Interviewer: The target is an MPN domain-containing protein, with this sequence: MNQIADVTVLSVPRGCVDEVHAHLRKVGREGHEGLGLWVGRQTGHHFQVHRTLIPAQRHIRTADGVCVVTGPEELHRINVWLYREKLALIAQIHSHPGRAYHSSTDDEYAIATTVGCLSLVVPDFARAPFDLRNVASYRLDGAGVWRPLSVGQVTRMILIKD

The starting minibinder is: MTPLQKYFFRNKVFQRVNQLLVENGKKVTVEEIEKLVEEIKKELVEVVRKKGLKITKQQAVKFFLKATAKKYGIN

Structure prediction before any mutation:
Amino acid sequence: MNQIADVTVLSVPRGCVDEVHAHLRKVGREGHEGLGLWVGRQTGHHFQVHRTLIPAQRHIRTADGVCVVTGPEELHRINVWLYREKLALIAQIHSHPGRAYHSSTDDEYAIATTVGCLSLVVPDFARAPFDLRNVASYRLDGAGVWRPLSVGQVTRMILIKD
Amino acid sequence: MTPLQKYFFRNKVFQRVNQLLVENGKKVTVEEIEKLVEEIKKELVEVVRKKGLKITKQQAVKFFLKATAKKYGIN
């Protein structure tokens, strides 16, 4: 039985990085935060990303600010598709207008909800090239807490493959 | 909790219940999942009220998952 929490190495094709980053940059030029997902398959302690998914997403302005949401119909469609394709969700990647961090709102409202999943926050509307050293990275623990990963931890764990 | 926090907590519960059901091969619609979540929410509110409990958001999510598993025969 493979559990996402057992993953120690994540291989991400450069194309998957480029795809999510291009989306975040595109919506960022319009002044919006964006969201993308990495999905794939696990073998033992290794997770191979197969695809970037860009879910249908919209922005909601509230008294607390602007946030990116994906509705229940889209979430269900993605879950059914993952089940049929025998794929798992390993990471969500989203952008902020400014500095990269996981707010209490981000902590509570992540789309990736399986223990061991990753959450990456890209700063500055993704204007700079994608660089794991500038991304705030978090991993969901068994208590439901997003635990920050150091730059060293994330660069050893996430291997971008050309 | 603010209205936005309540909306996102409800969405998190939906996501977790949805994932549990789909991963266990249960054929459900969005409407059925939303109805189930609302039913279990009523159960949780009653338990909390009767026992005077204070529970964390994580404990609430666990309650939803346990109740879902029981209703659908999931281990």
């Amino acid at each position: 039985m493979n559990q996402i929490a057992d993953v120690t190495v994540l291989s991400v094709p450069r194309g998957c990085v480029d795809e999510v980053h291009a989306h975040l940059r595109k919506v960022g030029r319009e002044g919006h935060e964006g969201l993308g997902l990495w999905v794939g398959r696990q073998t033992g302690h290794h997770f191979q990303v197969h695809r970037t998914l860009i879910p249908a997403q919209r922005h909601i302005r509230t008294a607390d600010g602007v946030c990116v949401v994906t509705g229940p119909e889209e979430l269900h469609r993605i879950n059914v598709w993952l089940y049929r394709e025998k794929l798992a969700l390993i990471a969500q990647i989203h952008s902020h207008p400014g500095r990269a961090y996981h707010s209490s709102t981000d902590d509570e409202y992540a789309i990736a909800t399986t223990v061991g999943c990753l959450s990456l926050v890209v700063p500055d509307f993704a204007r700079a090239p994608f660089d794991l050293r500038n991304v705030a990275s978090y991993r969901l623990d068994g208590a439901g807490v997003w635990r920050p990963l150091s730059v060293g931890q994330v660069t050893r764990m996430i291997l971008i493959k050309d | 909790m603010t209205p936005l926090q309540k909306y996102f907590f409800r969405n998190k519960v939906f996501q977790r219940v949805n994932q549990l059901l789909v991963e266990n091969g249960k054929k459900v619609t969005v409407e059925e999942i939303e109805k189930l979540v609302e039913e279990i929410k009523k159960e949780l509110v009653e338990v909390v009220r009767k026992k005077g409990l204070k529970i964390t958001k994580q404990q609430a999510v666990k309650f939803f998952l346990k109740a879902t598993a029981k209703k659908y025969g999931i281990n």

Designer: Every structure and outcome here is a computed prediction, and none comes from a binding measurement.

Interviewer: The first variant changes binder Gln19 to Leu, Val28 to Gln and Ile33 to Ser. Gln19 hydrogen-bonds to target Thr113, while the Val28 backbone bonds to target His76, which Ile33 grazes. Is this a poorer binder than the template, meaning our best design so far?

Designer: Yes, it is predicted to be far poorer, with no reliable placement on the target. Lost hydrogen bonds or a disturbed binder fold could be responsible, but the three effects can't be separated. The starting design remains the template.

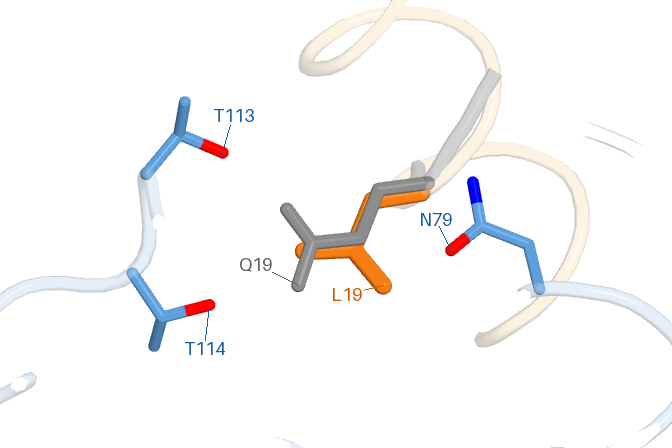
Binder Gln19 to Leu, overlaid on the earlier pose, with the old side chain gray, the new one orange and target Asn79, Thr113 and Thr114 blue. In every panel, a dashed line is a polar contact in that particular model; the text follows the consensus of the predictions, so the two can differ.

Interviewer: I'd welcome your opinion on whether binder Gln19 to Lys, replacing that same first-helix partner of target Thr113, pushes affinity up or down.

Designer: Up, according to the prediction. Lys19 hydrogen-bonds to target Thr114 instead, and binder Phe8 gains contact with target Thr105. The longer, flexible side chain probably reaches a more favorable partner. Lys19 joins the template.

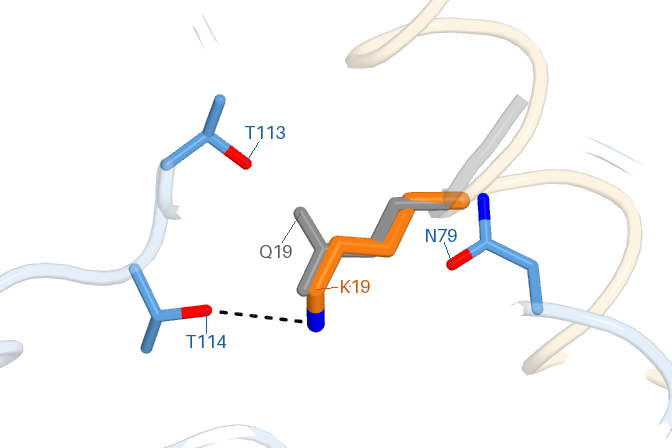
Binder Gln19 to Lys, with target Asn79, Thr113 and Thr114.

Interviewer: Binder Lys19 now bonds to target Thr114, Val22 rests against target Asn79, Val80 and Tyr83, and Glu23 skims that tyrosine. Would Lys19 to Glu, Val22 to Met and Glu23 to Lys together be a step backward?

Designer: Yes, predicted binding worsens greatly, and no dependable complex emerges. Glutamate cannot donate a hydrogen bond as lysine does, and methionine may crowd the valine's site, though neither is tested alone. We keep the template.

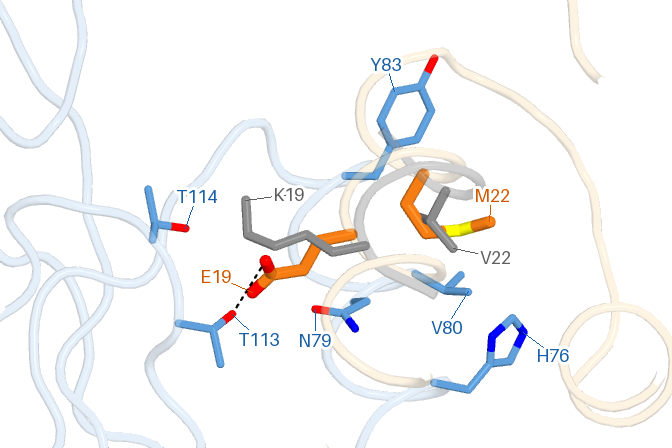
Binder Val22 to Met and Lys19 to Glu, with target Asn79, Val80, Tyr83 and Thr114.

Interviewer: Binder Asn18, in the first helix, hydrogen-bonds to target His76 and lies against both it and Asn79. Would you expect Asn18 to Leu to loosen the hold?

Designer: Yes, the modelled hold loosens drastically, and the binder's position becomes uncertain. Leucine is similar in size but its side chain makes no hydrogen bonds, which suggests this patch needs a polar partner. The substitution is dropped.

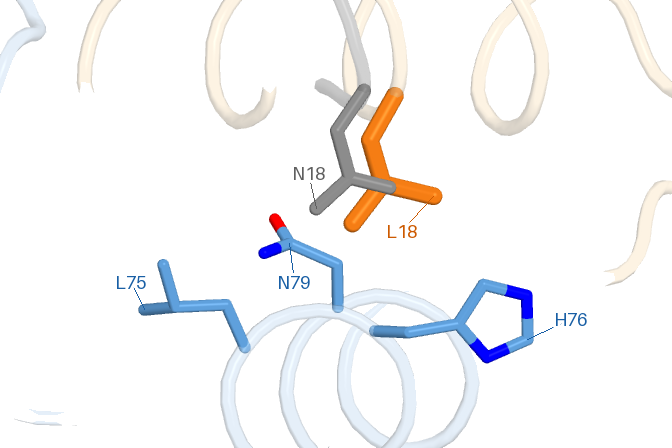
Binder Asn18 to Leu, with target Leu75, His76 and Asn79.

Interviewer: In the binder's second helix, Val30 sits against target Pro72, Glu73 and His76. Hypothetically, would Val30 to Ile make binding worse or better?

Designer: Worse, in the prediction. Ile30 keeps Glu73 and His76 but loses Pro72, and binder Gln15 and Asn18 lose contacts with target Asn79. The extra carbon may nudge a close-fitting surface out of register. Val30 stays.

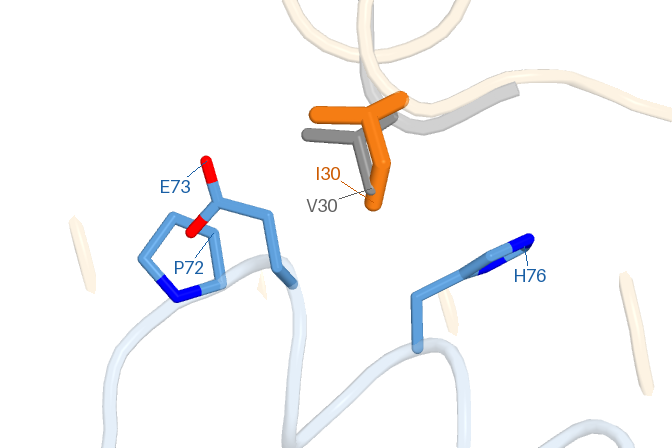
Binder Val30 to Ile, with target Pro72, Glu73 and His76.

Interviewer: Binder Phe8, early in the first helix, touches target Cys67, Val69, Thr105, Glu108 and Tyr109. Is the Phe8 to Trp variant a poorer binder than the template?

Designer: Yes, it is computed to be poorer, so it is set aside. Of those partners, tryptophan retains only Glu108. Its double ring is probably too bulky to settle where phenylalanine fits.

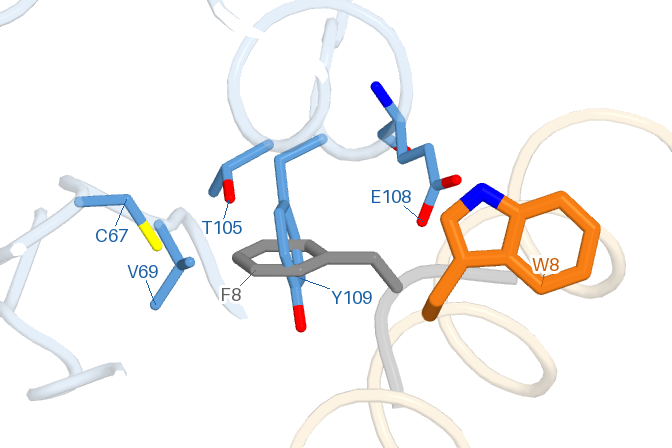
Binder Phe8 to Trp, with target Cys67, Val69, Thr105, Glu108 and Tyr109.

Interviewer: Lys57, in the binder's third helix, forms a salt bridge with target Glu108. In your opinion, does Lys57 to Ser push affinity up or down?

Designer: Predicted affinity goes down. Serine hardly reaches Glu108, and binder Phe8 slips off target Val69. A short, neutral side chain apparently cannot replace the charge pairing, so Lys57 stays.

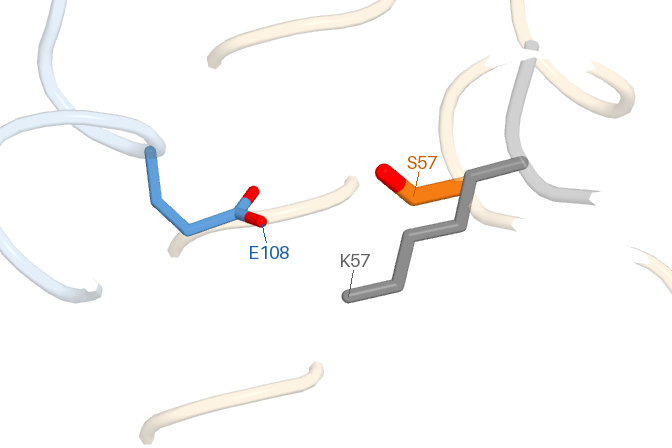
Binder Lys57 to Ser, with target Glu108.

Interviewer: Back in the first helix, binder Phe14 leans on target Pro72. Would Phe14 to Ile be a step backward?

Designer: No, the prediction is more like standing still. Isoleucine only brushes Pro72. Elsewhere, binder Lys12 and Asn18 gain hydrogen bonds to target Glu108 and Asn79 respectively, while binder Gln15 loses its bond to Asn79 and Phe8 leaves target Thr105. The gains and losses may cancel, and the template is unchanged.

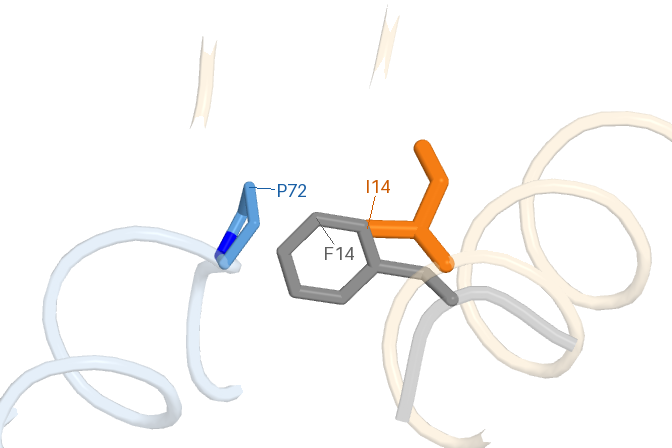
Binder Phe14 to Ile, with target Pro72.

Interviewer: On the same helix, binder Asn11 makes only glancing contact with target Thr70, Leu75 and Tyr109. Would you expect Asn11 to Leu to loosen the hold?

Designer: No, it is predicted to tighten it greatly. Leu11 nestles against target Pro72, Leu75 and Tyr109. That largely hydrophobic surface probably suits leucine better than an amide, which is costly to bury without hydrogen-bond partners. Leu11 enters the template.

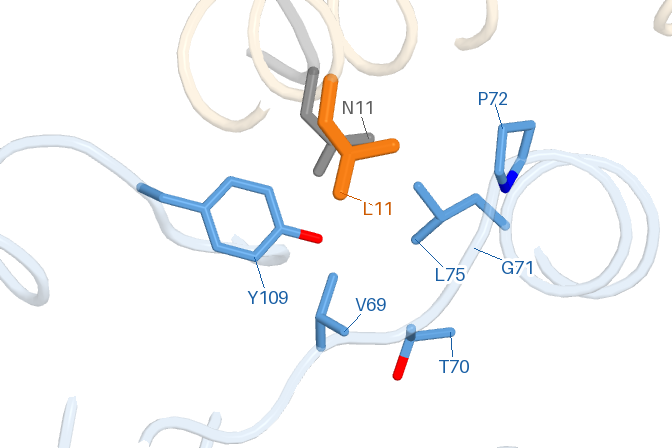
Binder Asn11 to Leu, with target Thr70, Pro72, Leu75 and Tyr109.

Interviewer: Its neighbor, binder Arg10, has no consistent contact with the target. Would Arg10 to Tyr make binding worse or better?

Designer: Neither, as modelled. The tyrosine just grazes target Pro72, probably burying too little surface to matter. We keep Arg10.

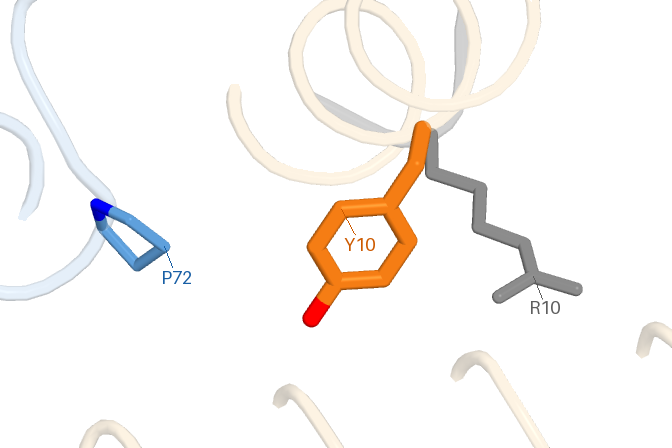
Binder Arg10 to Tyr, with target Pro72.

Interviewer: Take binder Phe8 to Met, Asn18 to Val and Glu23 to Asp. Phe8 contacts target Cys67, Val69, Thr105 and Tyr109. Asn18 bonds to target His76 and the Leu75 backbone, and Glu23 skims target Tyr83. Is this variant a poorer binder?

Designer: Yes, far poorer by prediction, with no trustworthy bound arrangement. Valine, like leucine earlier, removes the side-chain hydrogen bonds at position 18. That makes it a suspect, although the other substitutions may contribute. None is kept.

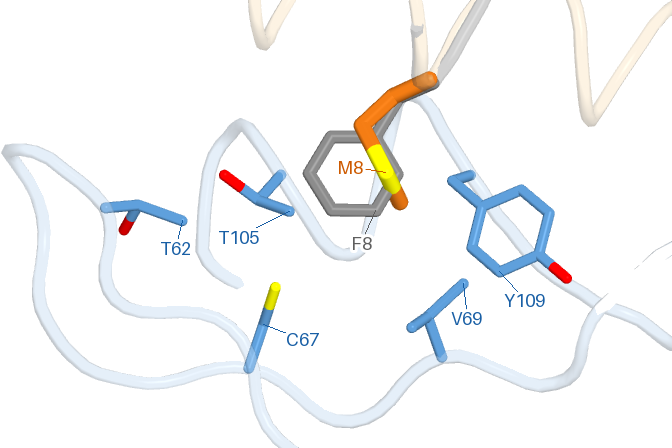
Binder Phe8 to Met, overlaid on the earlier pose, with target Cys67, Val69, Thr105 and Tyr109.

Interviewer: What about binder Phe8 to Asp, Leu11 to Ala and Gln15 to Tyr? Phe8 has those same partners, and Leu11 covers target Pro72, Leu75 and Tyr109. Gln15 touches target Leu75 and bonds to Asn79 and the Ile111 backbone. Does affinity go up or down?

Designer: Sharply down, the prediction says, and the binder cannot be placed with confidence. Putting a charge against a hydrophobic patch, shrinking the leucine and replacing a bridging amide could each hurt. The template stands.

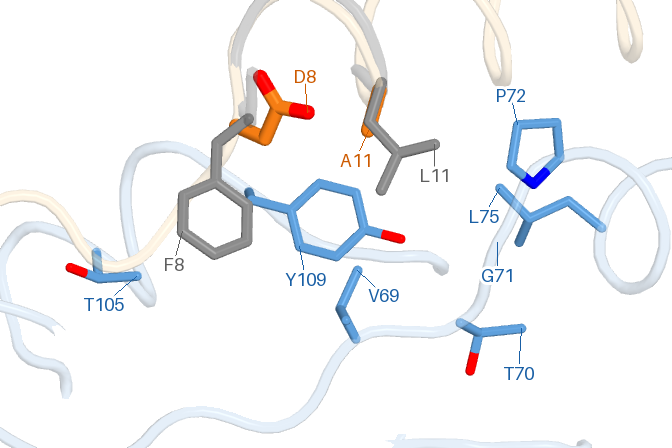
Binder Phe8 to Asp and Leu11 to Ala, overlaid on the earlier pose, with target Val69, Pro72, Leu75 and Tyr109.

Interviewer: Now consider binder Phe8 to Leu, Lys12 to Asn and Asn18 to Ser. Phe8 covers the patch around target Val69, Lys12 brushes target Glu108 and Tyr109, and Asn18 bonds to target Leu75 and His76. Would this be a step backward?

Designer: No, a predicted step forward. Leu8 keeps target Cys67 and Tyr109, Asn12 bonds to the backbone of target Ala110, and Ser18 bonds to target His76 and Asn79. Binder Phe14 and Ile33 also close onto His76. Serine may allow a closer fit while preserving polar contacts, but no single substitution can take the credit. All three join the template.

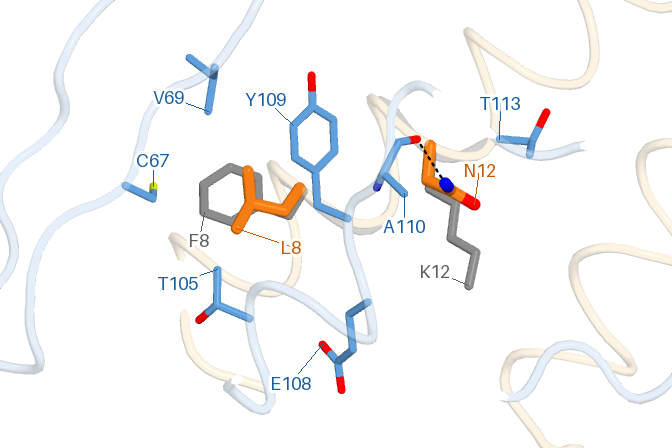
Binder Phe8 to Leu and Lys12 to Asn, with target Cys67, Glu108, Tyr109 and Ala110.

Interviewer: Binder Leu11 now meets target Val69, Pro72 and Tyr109, Phe14 meets target Pro72, Leu75 and His76, and Arg16 rests on target Thr113. Hypothetically, would Leu11 to Met, Phe14 to Lys and Arg16 to His make binding worse or better?

Designer: Worse, as computed. Met11 touches target Gly71, Pro72 and Tyr109, His16 keeps Thr113, and binder Gln58 gains target Gly144, but Lys14 scarcely reaches Pro72. Losing the ring's hydrophobic cover is a plausible cause, though it isn't isolated here. The variant is dropped.

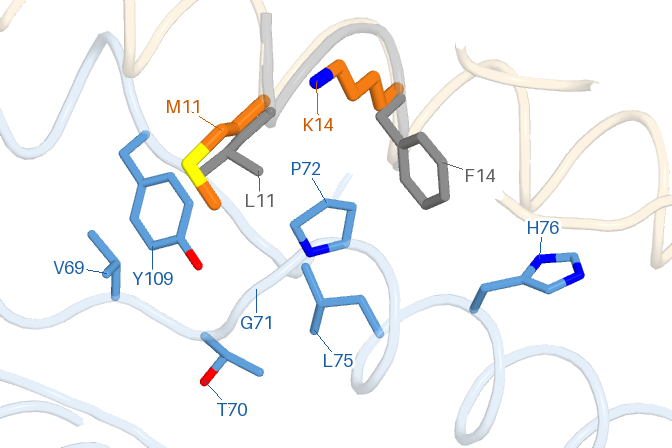
Binder Leu11 to Met and Phe14 to Lys, with target Pro72, Leu75, His76 and Tyr109.

Interviewer: Binder Glu23 skims target Tyr83, while Ile55, in a binder loop, and Lys66, in the third helix, make no lasting target contact. Is a variant with Glu23 to Gln, Ile55 to Leu and Lys66 to Arg a poorer binder?

Designer: No, it is predicted to be about equivalent. The new residues stay just as peripheral, which probably explains it. Binder Lys19 gains a bond to target Thr113, and Gln58 one to the backbone of target Ala143, without evident benefit. We keep the template.

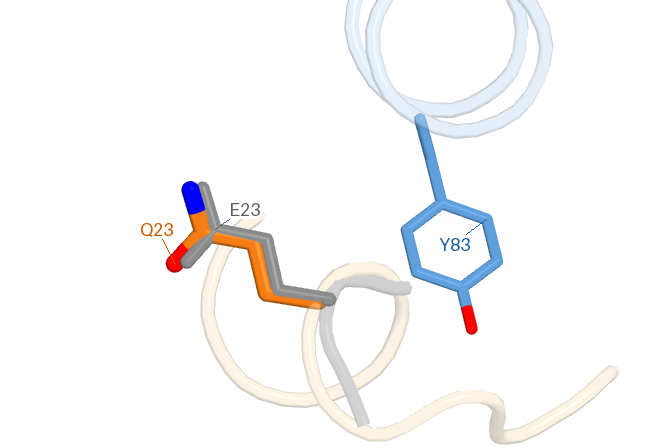
Binder Glu23 to Gln, with target Tyr83.

Interviewer: I'd welcome your opinion on binder Phe14 to Arg, Ser18 to Thr and Glu23 to Asp. Phe14 covers target Pro72, Leu75 and His76, Ser18 bonds to target His76 and Asn79, and Glu23 grazes target Tyr83. Does affinity rise or fall?

Designer: Predicted affinity falls a long way. Arg14 retains only Pro72, Thr18 touches both partners without hydrogen bonds, and Asp23 still grazes Tyr83. Binder Lys19, Val30 and Ile33 lose contacts with target Thr114, Pro72 and His76 respectively. Threonine's methyl may misdirect its hydroxyl, and arginine may suit the ring's site poorly, but their shares are unknown. Nothing carries forward.

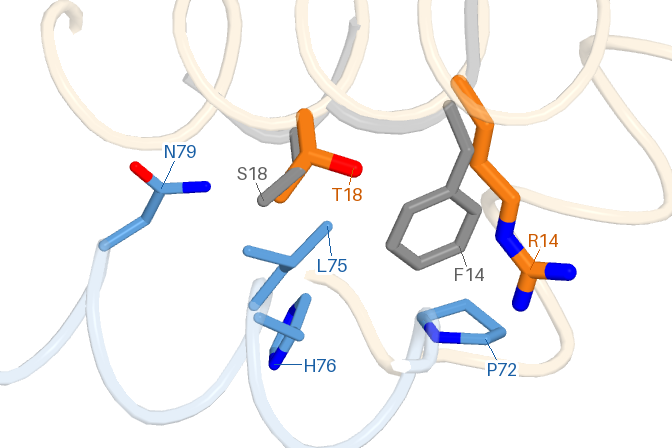
Binder Ser18 to Thr and Phe14 to Arg, with target Pro72, Leu75, His76 and Asn79.

Interviewer: Would you expect binder Phe14 to Tyr alone, over target Pro72, Leu75 and His76, to loosen the hold?

Designer: No, the modelled hold is essentially unchanged. Tyrosine still lies against Pro72 and Leu75, exchanging the His76 contact for a hydrogen bond to the Pro72 backbone. It looks like an even trade, and Phe14 stays.

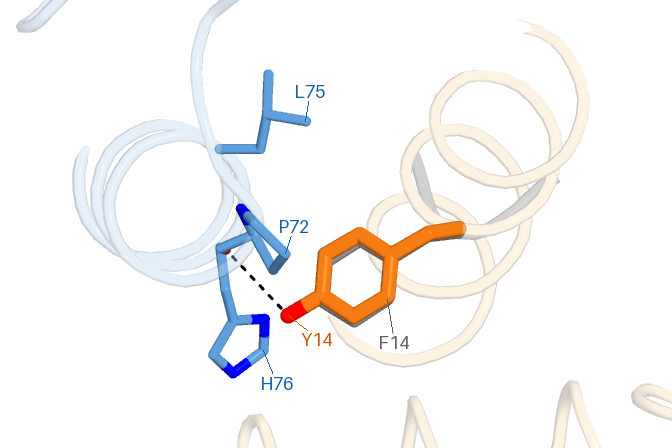
Binder Phe14 to Tyr, with target Pro72, Leu75 and His76.

Interviewer: Lys62, in the binder's third helix, has no stable target contact. Would Lys62 to Glu make binding worse or better?

Designer: Neither, in the prediction. Glutamate finds no steady partner either, so the charge reversal is probably too remote to matter. The template keeps Lys62.

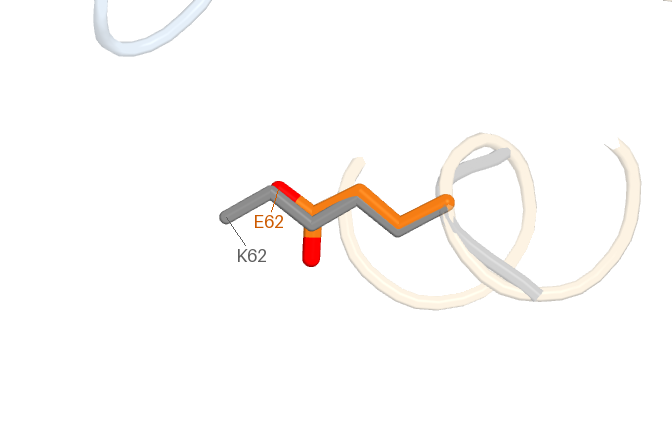
Binder Lys62 to Glu, with no target residue near enough to show.

Interviewer: Which design comes out best overall?

Designer: The template carrying Phe8 to Leu, Asn11 to Leu, Lys12 to Asn, Asn18 to Ser and Gln19 to Lys. It is predicted to bind far better than the starting design, with a confidently modelled interface.

Its sequence is: MTPLQKYLFRLNVFQRVSKLLVENGKKVTVEEIEKLVEEIKKELVEVVRKKGLKITKQQAVKFFLKATAKKYGIN

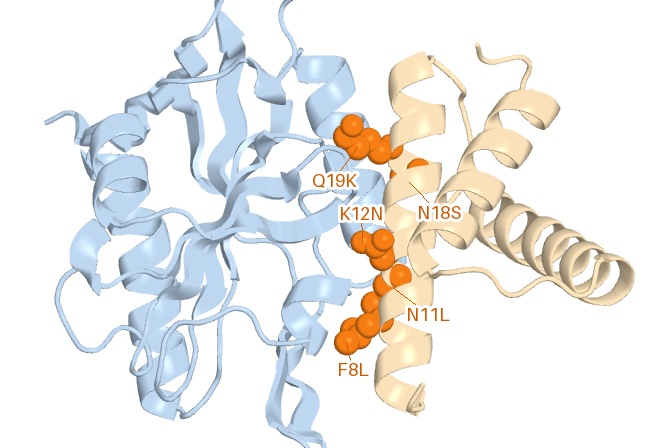
The whole final complex, with the target pale blue, the binder pale orange and side chains that differ from the start as orange spheres.

Interviewer: So what does this target want from a binder?

Designer: The predictions favor a first helix that lays medium-sized hydrophobic side chains over target Cys67, Val69, Pro72, Leu75 and Tyr109. Leucine at binder position 11 is the clearest single gain. Position 8 accepts phenylalanine or leucine, and position 14 accepts phenylalanine, tyrosine or, in an earlier template, isoleucine.

Beside that patch, they favor hydrogen bonding: binder Asn12 and Gln15 to the target backbone at Ala110 and Ile111, serine or asparagine at binder position 18 facing target His76 and Asn79, and binder Lys19 reaching target Thr114. The best design also retains compact valines at 22 and 30, and Lys57 paired with target Glu108.

They disfavor extra bulk at binder positions 8 and 30, leucine at 18 and loss of the salt bridge. Positive charge at 14, valine or threonine at 18, and leucine or glutamate at 19 also look risky, though each appears only alongside other substitutions. The changes at outlying positions 10, 55, 62 and 66 offer little predicted benefit.